# Nanobody Mutations Against a YCII-Related Domain Protein

The target is a YCII-related domain-containing protein from Bacteria, and the binder is a nanobody. Residues are numbered sequentially along each chain as shown.

Target sequence: MKKQFVVFYFMKKEPEKIQKVVPSHVEYWKKRNLKKYMGGPFSDRSGGLITFEAENIEGATKIIMNDPFALENLIGNKWIKEWIVEHK

Starting nanobody sequence: EVQLVESGGGLVQPGGSLRLSCAASDYLFNSYYVGWYRQAPGKGREFVAAIVGEDDTDYADSVKGRFTISRDNSKNTVYLQMNSLRAEDTAVYYCAAVYVYDINFAYWGQGTQVTVSS

Here is the predicted structure of the unmutated complex.
């Protein structure tokens, strides 16, 4: 049974390193092509929100931890929760 | 706060084996994702293998069949058994531990060097 997960995150203040990693980050999410994926930065670009389907919290964690931003330790505060969607 | 210490790196010939250890300063619950990553000179850090819980494992395609991740909860340690080593496996290997219910509890080790050279 597939579940919906929400990731809410803020980036560390390392703009030069972040800019170098952006192409890999964009390519990673493009290649994954996850079901019910939505994602993008907050308007002030301090961080972003990502939502997608995964089997469980462990699977969702694997997906997030393989993001190049996570691999390069560029994400500051971050949260992942299973989201029970009651209204669409 | 959890501290992670990698060990077991070294110099080895192609075809050889090494076993890396990631020892944690505190108990890593089965709800911790523990992953091994590596970084070769001039390259970005890449995923190698991960374990969540007792036996939920995942491997990069480049290491499948050669590397095995395991954990010993009584020693708060995750192992990476690396067999059939190749020159392209040369890198600094890092472990990371992440609590899946609050991924702000995320910790990285300092790394251990693995060098595969004739």
């Amino acid at each position: 049974m597939k579940k919906q997960f929400v990731v809410f995150y803020f980036m560390k203040k390392e703009p030069e390193k972040i800019q170098k990693v952006v192409p890999s980050h964009v390519e990673y999410w493009k290649k994954r092509n996850l079901k019910k994926y939505m994602g993008g930065p907050f308007s002030d670009r301090s961080g972003g929100l990502i939502t997608f389907e995964a089997e469980n919290i462990e699977g969702a964690t694997k997906i997030i931890m393989n993001d190049p931003f996570a691999l390069e330790n560029l994400i500051g505060n971050k949260w992942i929760k299973e989201w029970i969607v009651e209204h669409k | 706060e959890v501290q992670l210490v990698e060990s077991g790196g070294g110099l080895v010939q192609p075809g050889g084996s090494l076993r890396l250890s990631c020892a944690a300063s505190d108990y890593l619950f089965n709800s911790y994702y523990v992953g091994w990553y590596r970084q070769a000179p001039g390259k970005g850090r890449e995923f190698v293998a991960a374990i969540v819980g007792e036996d939920d494992t995942d491997y990069a395609d480049s290491v499948k069949g050669r590397f095995t991740i395991s954990r010993d909860n009584s020693k708060n340690t995750v192992y990476l058994q690396m067999n059939s080593l190749r020159a392209e496996d040369t890198a600094v290997y890092y472990c990371a531990a992440v609590y899946v219910y609050d991924i702000n509890f995320a910790y990285w080790g300092q790394g251990t060097q693995v060098t595969v050279s004739s």

All structures here are computed, and each change in binding is likewise a structure prediction model's judgement of the variant's interface, not a measurement.

## Design 1: Y101->S

The starting nanobody is the first template. Its Y101, in CDR3, rests against I57 on a target helix. The mutation puts a small serine there.

Y101->S is worth a look, because it is predicted to impair binding to the target. The modelled complex no longer has a placement that can be trusted, so S101 has no contacts to read. Serine has no aromatic ring to cover hydrophobic I57, which is a likely reason. The template is unchanged.

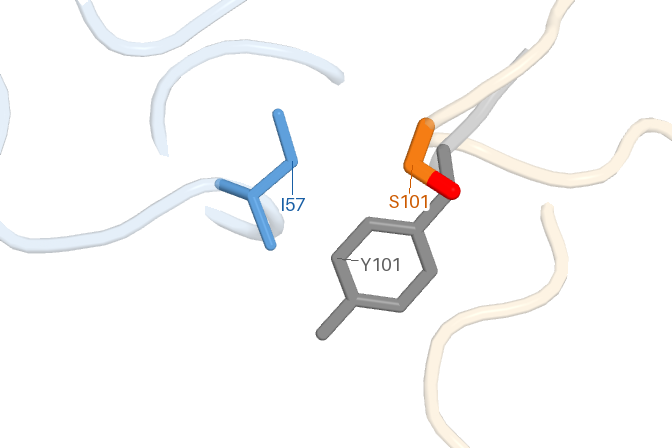
Y101->S beside target residue I57, with the old side chain gray, the new one orange and the target blue. Only one of the repeated predictions is pictured each time, with dashes for its possible hydrogen bonds; the text counts only contacts that most of the models share.

## Design 2: D102->F and I103->D

Both mutations are in CDR3. In the template, D102 makes only slight contact with the target's K78 and W79. I103 packs against K78, W79 and I80, and its backbone hydrogen-bonds to K78.

Following D102->F and I103->D, this binder is predicted to bind the target more weakly. Neither new residue has a reliable position. An acid at 103 would put charge beside hydrophobic W79 and I80, which may be part of the problem, but the two mutations cannot be separated. The template stays as it was.

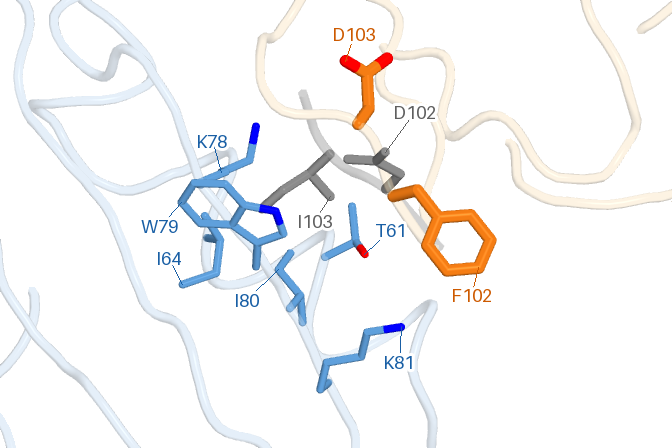
D102->F and I103->D near target residues K78, W79 and I80.

## Design 3: Y33->F and V52->P

Y33, in CDR1, packs against T61, K62 and M65 on a target helix. V52, in CDR2, touches E58 on the same helix. Phenylalanine keeps the ring of Y33 but drops its hydroxyl, while proline stiffens the backbone at 52.

The binder is changed by Y33->F and V52->P. What follows for binding is a predicted impairment. The model offers no dependable pose to explain it. Proline's rigidity may disturb CDR2, though the pair leaves the blame unassigned. The template is kept.

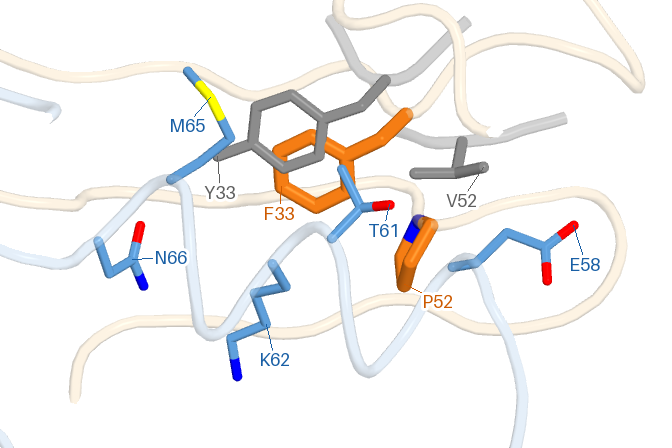
Y33->F and V52->P near target residues E58, T61, K62 and M65.

## Design 4: Y33->Q

Here Y33 changes alone, so the result belongs to this position. The tyrosine's contacts with T61, K62 and M65 are at stake, and glutamine offers a polar, flexible chain instead.

Y33->Q is worth a look, because it is predicted to impair binding to the target. Again the complex is not placed with confidence. Glutamine has no aromatic ring to lay against the helix, which probably matters. The template does not change.

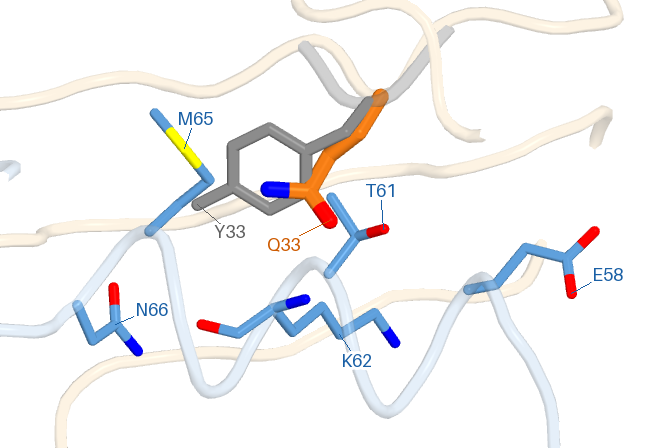
Y33->Q near target residues T61, K62 and M65.

## Design 5: Y33->N, D56->N, V100->I and D102->P

Four mutations arrive together. Y33 packs on T61, K62 and M65; D56, in CDR2, forms a salt bridge with K62; V100, in CDR3, packs on I57 and T61; and D102 only grazes K78 and W79.

Following these four mutations, this binder is predicted to bind the target more weakly. With no credible pose, none of the new contacts can be read. N33 lacks the tyrosine's ring, a plausible weakness, but the set does not show which change does the harm. The template remains the starting nanobody.

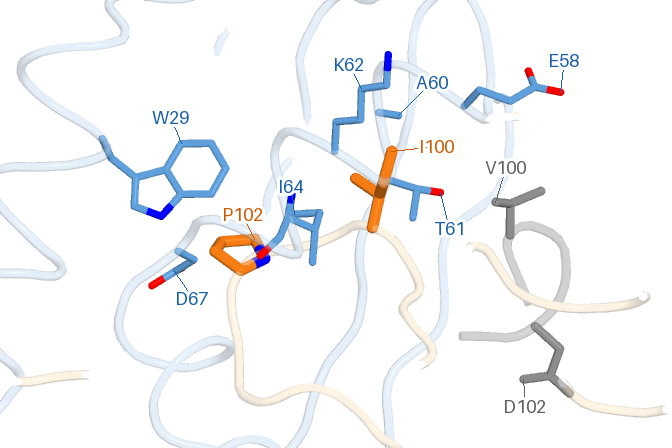
V100->I and D102->P laid onto the earlier design's pose, near target residues E58, T61 and K62.

## Design 6: I103->A

I103 returns, this time alone. Its side chain packs on K78, W79 and I80, and its backbone hydrogen-bonds to K78. Alanine removes most of that side chain.

The binder is changed by I103->A. What follows for binding is a large predicted enhancement. A103 keeps the backbone hydrogen bond to K78 and the packing on K78 and I80, giving up only W79. Elsewhere, the side chains of Y37 and R45 gain hydrogen bonds to the backbones of M65 and L71, and W108 now packs on L71. A smaller residue at 103 may let the framework settle closer. I103->A is carried forward into a new template.

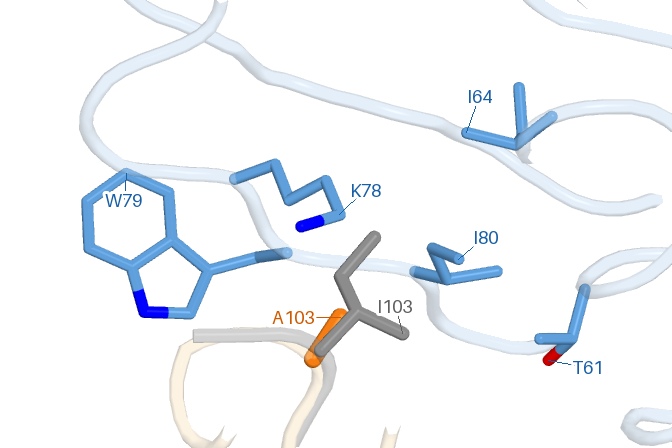
I103->A near target residues K78, W79 and I80.

## Design 7: Y32->W, Y99->N, A103->I and A106->D

Y32 and Y99 have no steady contact with the target. A103 holds K78 and I80, and A106, in CDR3, barely reaches K78. The set restores isoleucine at 103 and places an acid at 106.

This combination is worth a look, because it is predicted to impair binding to the target. I103 regains W79, and D106 forms a salt bridge with K78, yet W108 loses its packing on L71 and N73. The bulk of isoleucine may again be unwelcome, though the four changes are not separated. The template keeps A103 and A106.

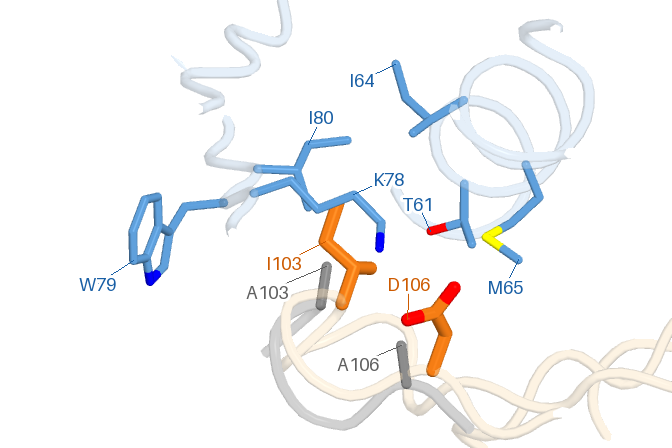
A103->I and A106->D near target residues M65, K78, W79 and I80.

## Design 8: D56->N, V100->I, N104->R and A106->D

D56 forms a salt bridge with K62, and V100 packs on I57 and T61. N104 packs on N77 and W79, and its side chain hydrogen-bonds to the backbone of K78. A106 has little contact.

Following these mutations, this binder is predicted to bind the target more strongly. N56 hydrogen-bonds to both E58 and K62, and I100 keeps its predecessor's contacts. R104 packs on W79 and pairs backbone to backbone with K78. D106 packs on M65 and forms a salt bridge with K78, an attraction of opposite charges that may help, although the gain belongs to the group. All four mutations enter the template.

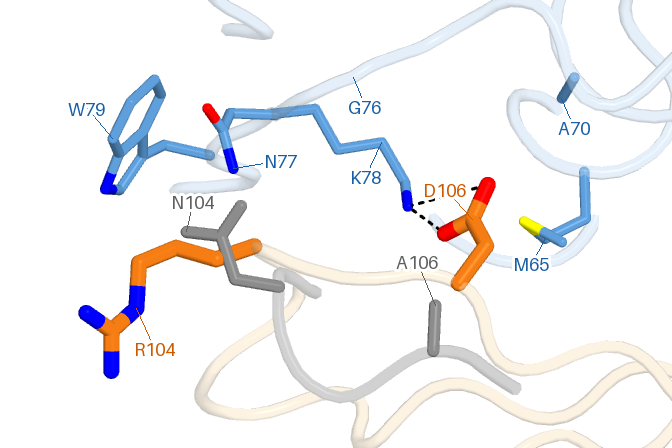
N104->R and A106->D near target residues M65, N77, K78 and W79.

## Design 9: Y33->E and N56->Y

Y33 still packs on T61, K62 and M65, while N56 hydrogen-bonds to E58 and K62. The mutations put an acid in CDR1 and an aromatic residue in CDR2.

The binder is changed by Y33->E and N56->Y. What follows for binding is a large predicted impairment. The model cannot place either residue convincingly. Glutamate could in principle attract K62, but it brings no ring to pack on the helix, and that may cost more. The share due to N56->Y is unknown. The template stands.

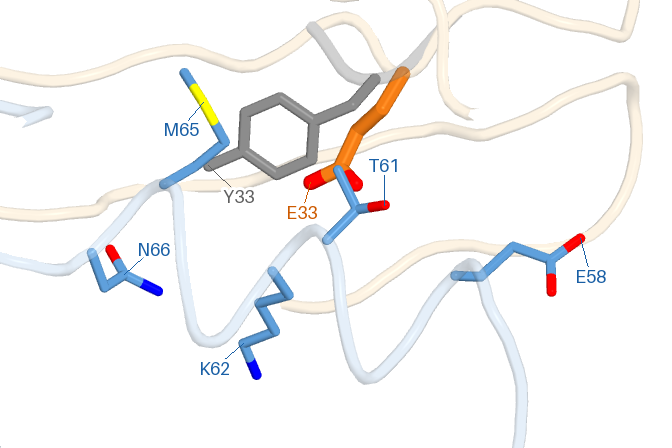
Y33->E near target residues E58, T61, K62 and M65.

## Design 10: Y33->R

Arginine now replaces Y33 on its own, facing the same T61, K62 and M65. It is long and positively charged.

Y33->R is worth a look, because it is predicted to impair binding to the target, and by a wide margin. The pose is too uncertain to give contacts for R33. Besides lacking the tyrosine's ring, arginine brings a positive charge near positively charged K62, so repulsion is a reasonable suspicion. The template is retained.

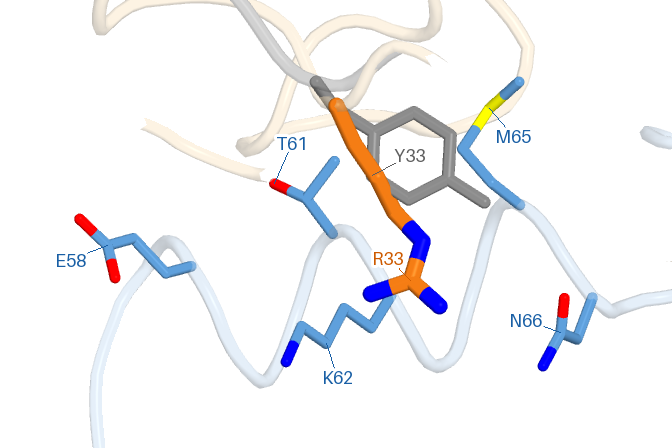
Y33->R laid onto the earlier design's pose, near target residues T61, K62 and M65.

## Design 11: D58->H, I100->F, R104->K and D106->E

D58, in CDR2, just reaches K62. I100 packs on I57 and T61, R104 on W79 with a backbone pairing to K78, and D106 on M65 with a salt bridge to K78. Two of the mutations, R104->K and D106->E, preserve charge.

Following this set, this binder is predicted to bind the target much more weakly. The modelled pose is unreliable, so the lost contacts cannot be traced. Keeping the charges at 104 and 106 is evidently not enough to offset the other changes, if those are the cause. None of the four is adopted.

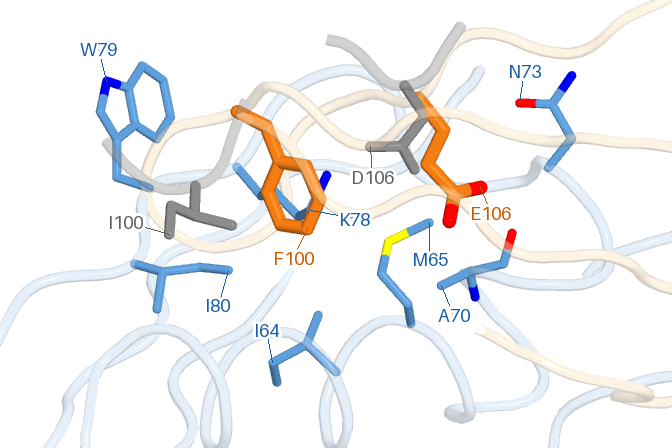
I100->F and D106->E laid onto the earlier design's pose, near target residues M65, K78 and W79.

## Design 12: R104->V

This design isolates position 104. R104 packs on W79 and shares a backbone-to-backbone hydrogen bond with K78. Valine is shorter and uncharged.

The binder is changed by R104->V. What follows for binding is a large predicted impairment. V104 still packs on W79, but its backbone bond to K78 is gone, and so is the one from neighboring A103. Losing these two bonds probably accounts for much of the drop. R104 stays in the template.

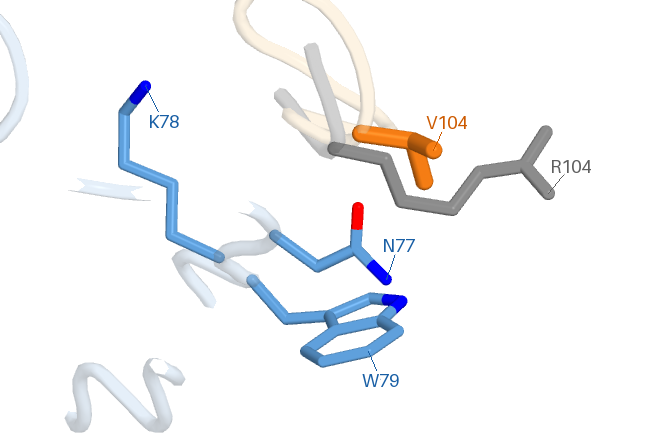
R104->V near target residues N77, K78 and W79.

## Design 13: Y33->F and D58->E

Y33 packs on T61, K62 and M65, and D58 makes light contact with K62. Phenylalanine removes one hydroxyl, and glutamate lengthens the acid.

This pair is worth a look, because it is predicted to impair binding to the target severely. Yet F33 keeps all three of the tyrosine's contacts, and E58 gains packing and a salt bridge with K62. The contacts do not explain the result. The lost hydroxyl is one possible cause, but it is not isolated here. The template is untouched.

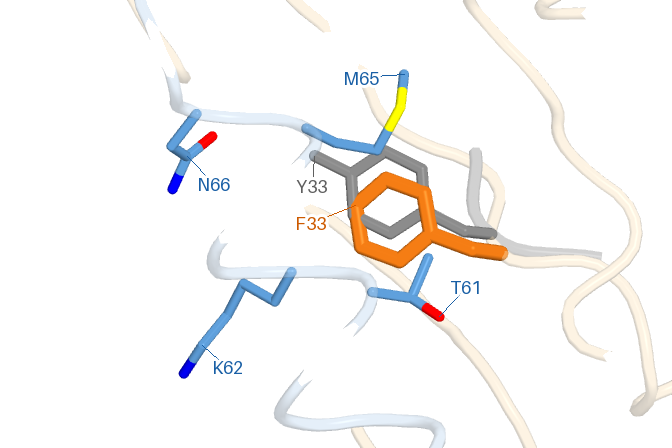
Y33->F near target residues T61, K62 and M65.

## Design 14: V52->Y, G53->Q, A103->N and D106->W

V52 packs on E58, which G53 barely meets. A103 holds K78 through its backbone and packs on K78 and I80. D106 packs on M65 and forms a salt bridge with K78.

Following these mutations, this binder is predicted to bind the target much more weakly. W106 packs broadly on I64, M65, A70, I75 and K78, and Q53 now packs on E58. N103's side chain hydrogen-bonds to the backbone of I80, but the backbone bond from 103 to K78 disappears. Y37, N56 and Y101 also lose contacts. Trading an acid for a neutral ring gives up the charge pairing with K78, a possible cost within an unresolved group. The template holds.

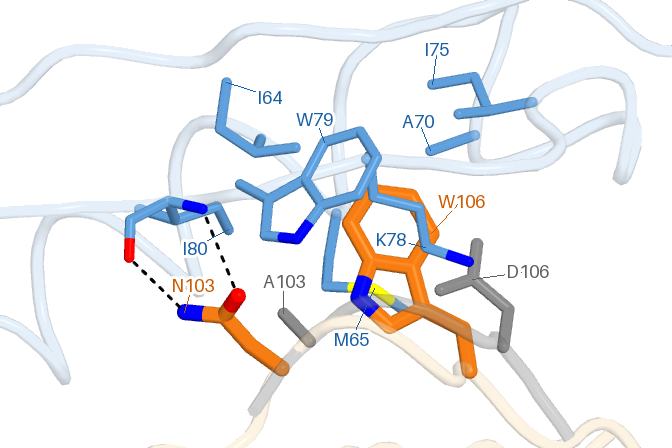
A103->N and D106->W near target residues I64, M65, A70, K78 and I80.

## Design 15: Y33->K

Lysine is tried alone at 33, where tyrosine packs on T61, K62 and M65.

The binder is changed by Y33->K. What follows for binding is a large predicted impairment. No trustworthy arrangement of the complex emerges. As with arginine, the ring is gone and a positive charge sits near K62, which likely disfavors the change. Y33 remains in the template.

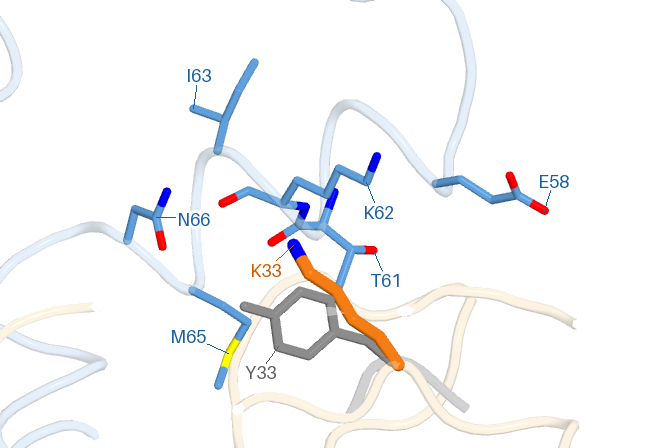
Y33->K laid onto the earlier design's pose, near target residues T61, K62 and M65.

## Design 16: D58->Y

D58 makes only light contact with K62. The mutation replaces this small acid with a large aromatic residue.

D58->Y is worth a look, because it is predicted to impair binding to the target by a large amount. The whole binder shifts: Y58 packs on E16 and Q19 and hydrogen-bonds to E16. Meanwhile R45 loses its backbone bond to E72, N56 its bond to K62, and Y101 its packing on I57. Tyrosine's size may push the binder from its earlier position. The template retains D58.

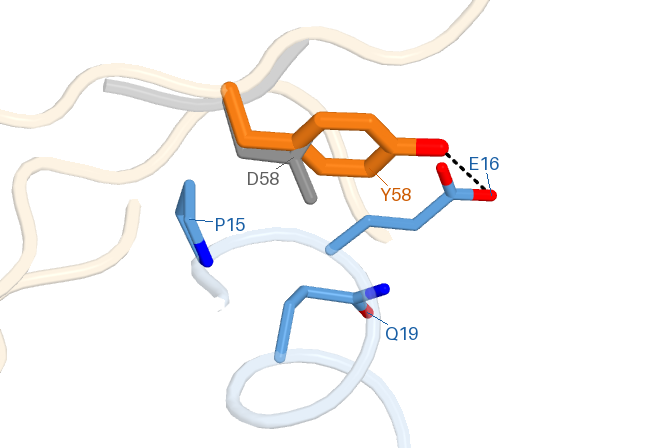
D58->Y near target residues E16 and Q19, with the old binder laid onto the new pose.

## Design 17: F29->S and V52->I

F29, in CDR1, has no steady contact with the target. V52 packs on E58. Serine makes position 29 small and polar, and isoleucine adds a little hydrophobic bulk at 52.

Following F29->S and V52->I, this binder is predicted to bind the target more strongly. S29 still makes no steady contact, while I52 packs on K62 as well as E58. The larger side chain plausibly contributes through that extra contact, but the pair does not isolate it. Both mutations join the template.

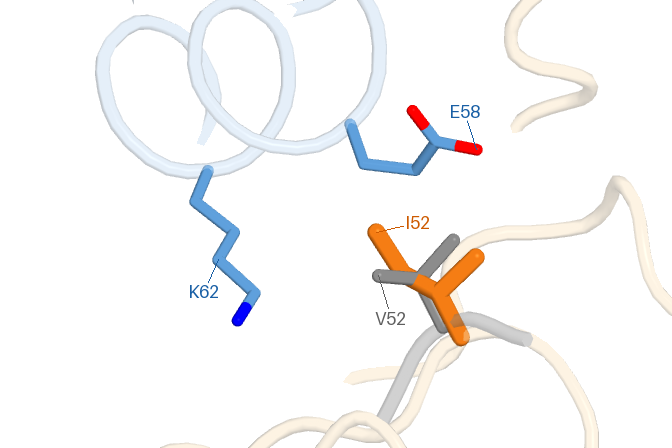
V52->I near target residues E58 and K62.

## Design 18: Y33->N, D58->Y, A103->T and D106->S

In the new template, Y33 packs on T61, K62 and M65, and D58 packs on K62. A103 keeps its contacts with K78 and I80, and D106 its salt bridge with K78.

The binder is changed by these four mutations. What follows for binding is a large predicted impairment. The new residues cannot be located with confidence. Serine carries no charge to pair with K78, one likely loss among several that cannot be ranked. The template is preserved.

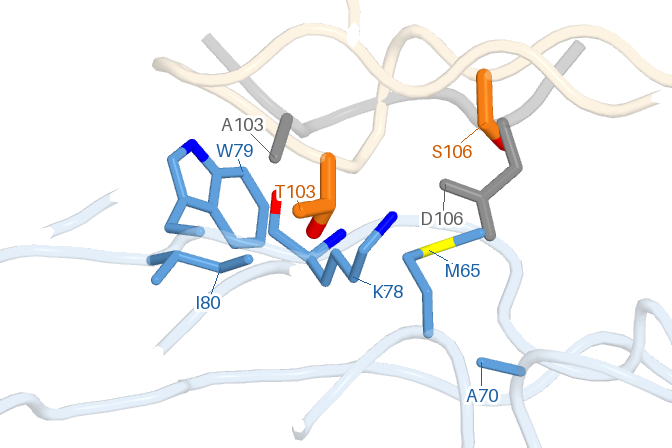
A103->T and D106->S laid onto the earlier design's pose, near target residues M65, K78 and I80.

## Design 19: V98->S, I100->V, R104->I and F105->L

All four positions are in CDR3. V98 packs on M65; I100 on I57, E58 and T61; R104 on W79, with its backbone bond to K78. F105 barely touches G76 and N77.

This set is worth a look, because it is predicted to impair binding to the target, again by a wide margin. S98 gains a hydrogen bond to K78, but V100 loses E58 and I104 makes only faint contact. A103 loses its backbone bond to K78 and its packing on I80. The missing backbone bonds to K78 may explain part of the drop, as four changes are mixed. The template is not replaced.

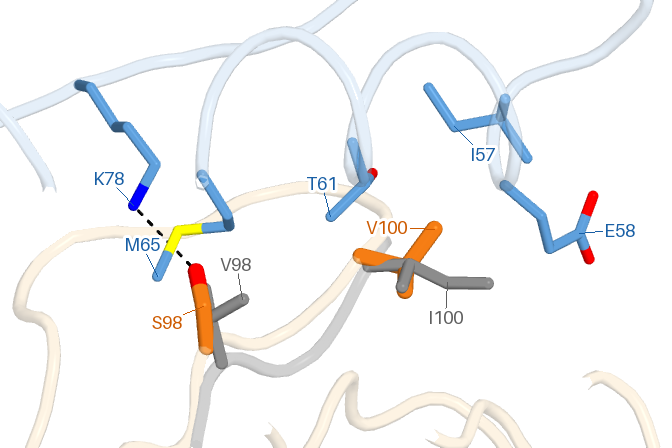
V98->S and I100->V near target residues I57, E58, T61, M65 and K78.

## The Final Binder

The template from Design 17 is the best of the series, with a large predicted improvement over the starting nanobody. It carries F29->S, V52->I, D56->N, V100->I, I103->A, N104->R and A106->D.

Final nanobody sequence: EVQLVESGGGLVQPGGSLRLSCAASDYLSNSYYVGWYRQAPGKGREFVAAIIGEDNTDYADSVKGRFTISRDNSKNTVYLQMNSLRAEDTAVYYCAAVYIYDARFDYWGQGTQVTVSS

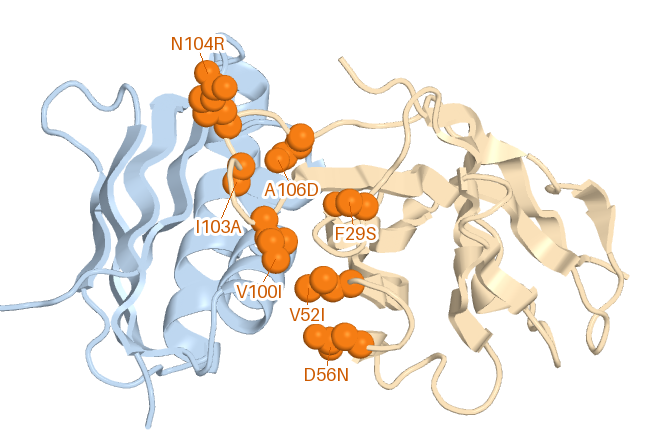
The whole final complex, with the target pale blue, the binder pale orange and the side chains that differ from the start shown as orange spheres.

## What This Target Wants from a Binder

The predictions favor a binder that covers the target helix running from I57 to M65 and also holds the strand at K78 to I80.

On the helix, position 33 is the clearest case. Tyrosine is favored, and glutamine, arginine and lysine are each predicted to do worse alone. Phenylalanine fails only in company, so the value of the hydroxyl is suspected, not shown. Y101 should also stay aromatic, since serine alone is disfavored. Isoleucine at 52 and 100 suits the helix, though both arrived within groups. At 58, a small acid is preferred: tyrosine alone shifts the binder. Asparagine at 56 can bond to K62, but its separate value is untested.

On the strand, position 103 wants a small side chain. Alanine in place of isoleucine is a large predicted gain by itself, while aspartate, asparagine, threonine and a return to isoleucine appear only in weaker combinations. Position 104 favors arginine, and valine alone is costly. An acid at 106 can pair with K78, but aspartate appears in both a stronger and a weaker group, so its own effect is unsettled.

The predictions advise against polar or positively charged residues at 33, bulk at 58, and changes at 104 that cost the backbone bonds to K78. They also warn that added contacts alone do not guarantee stronger predicted binding. Y37, R45, F47 and W108 touch the target from the framework but were never varied, so keeping them is the cautious choice.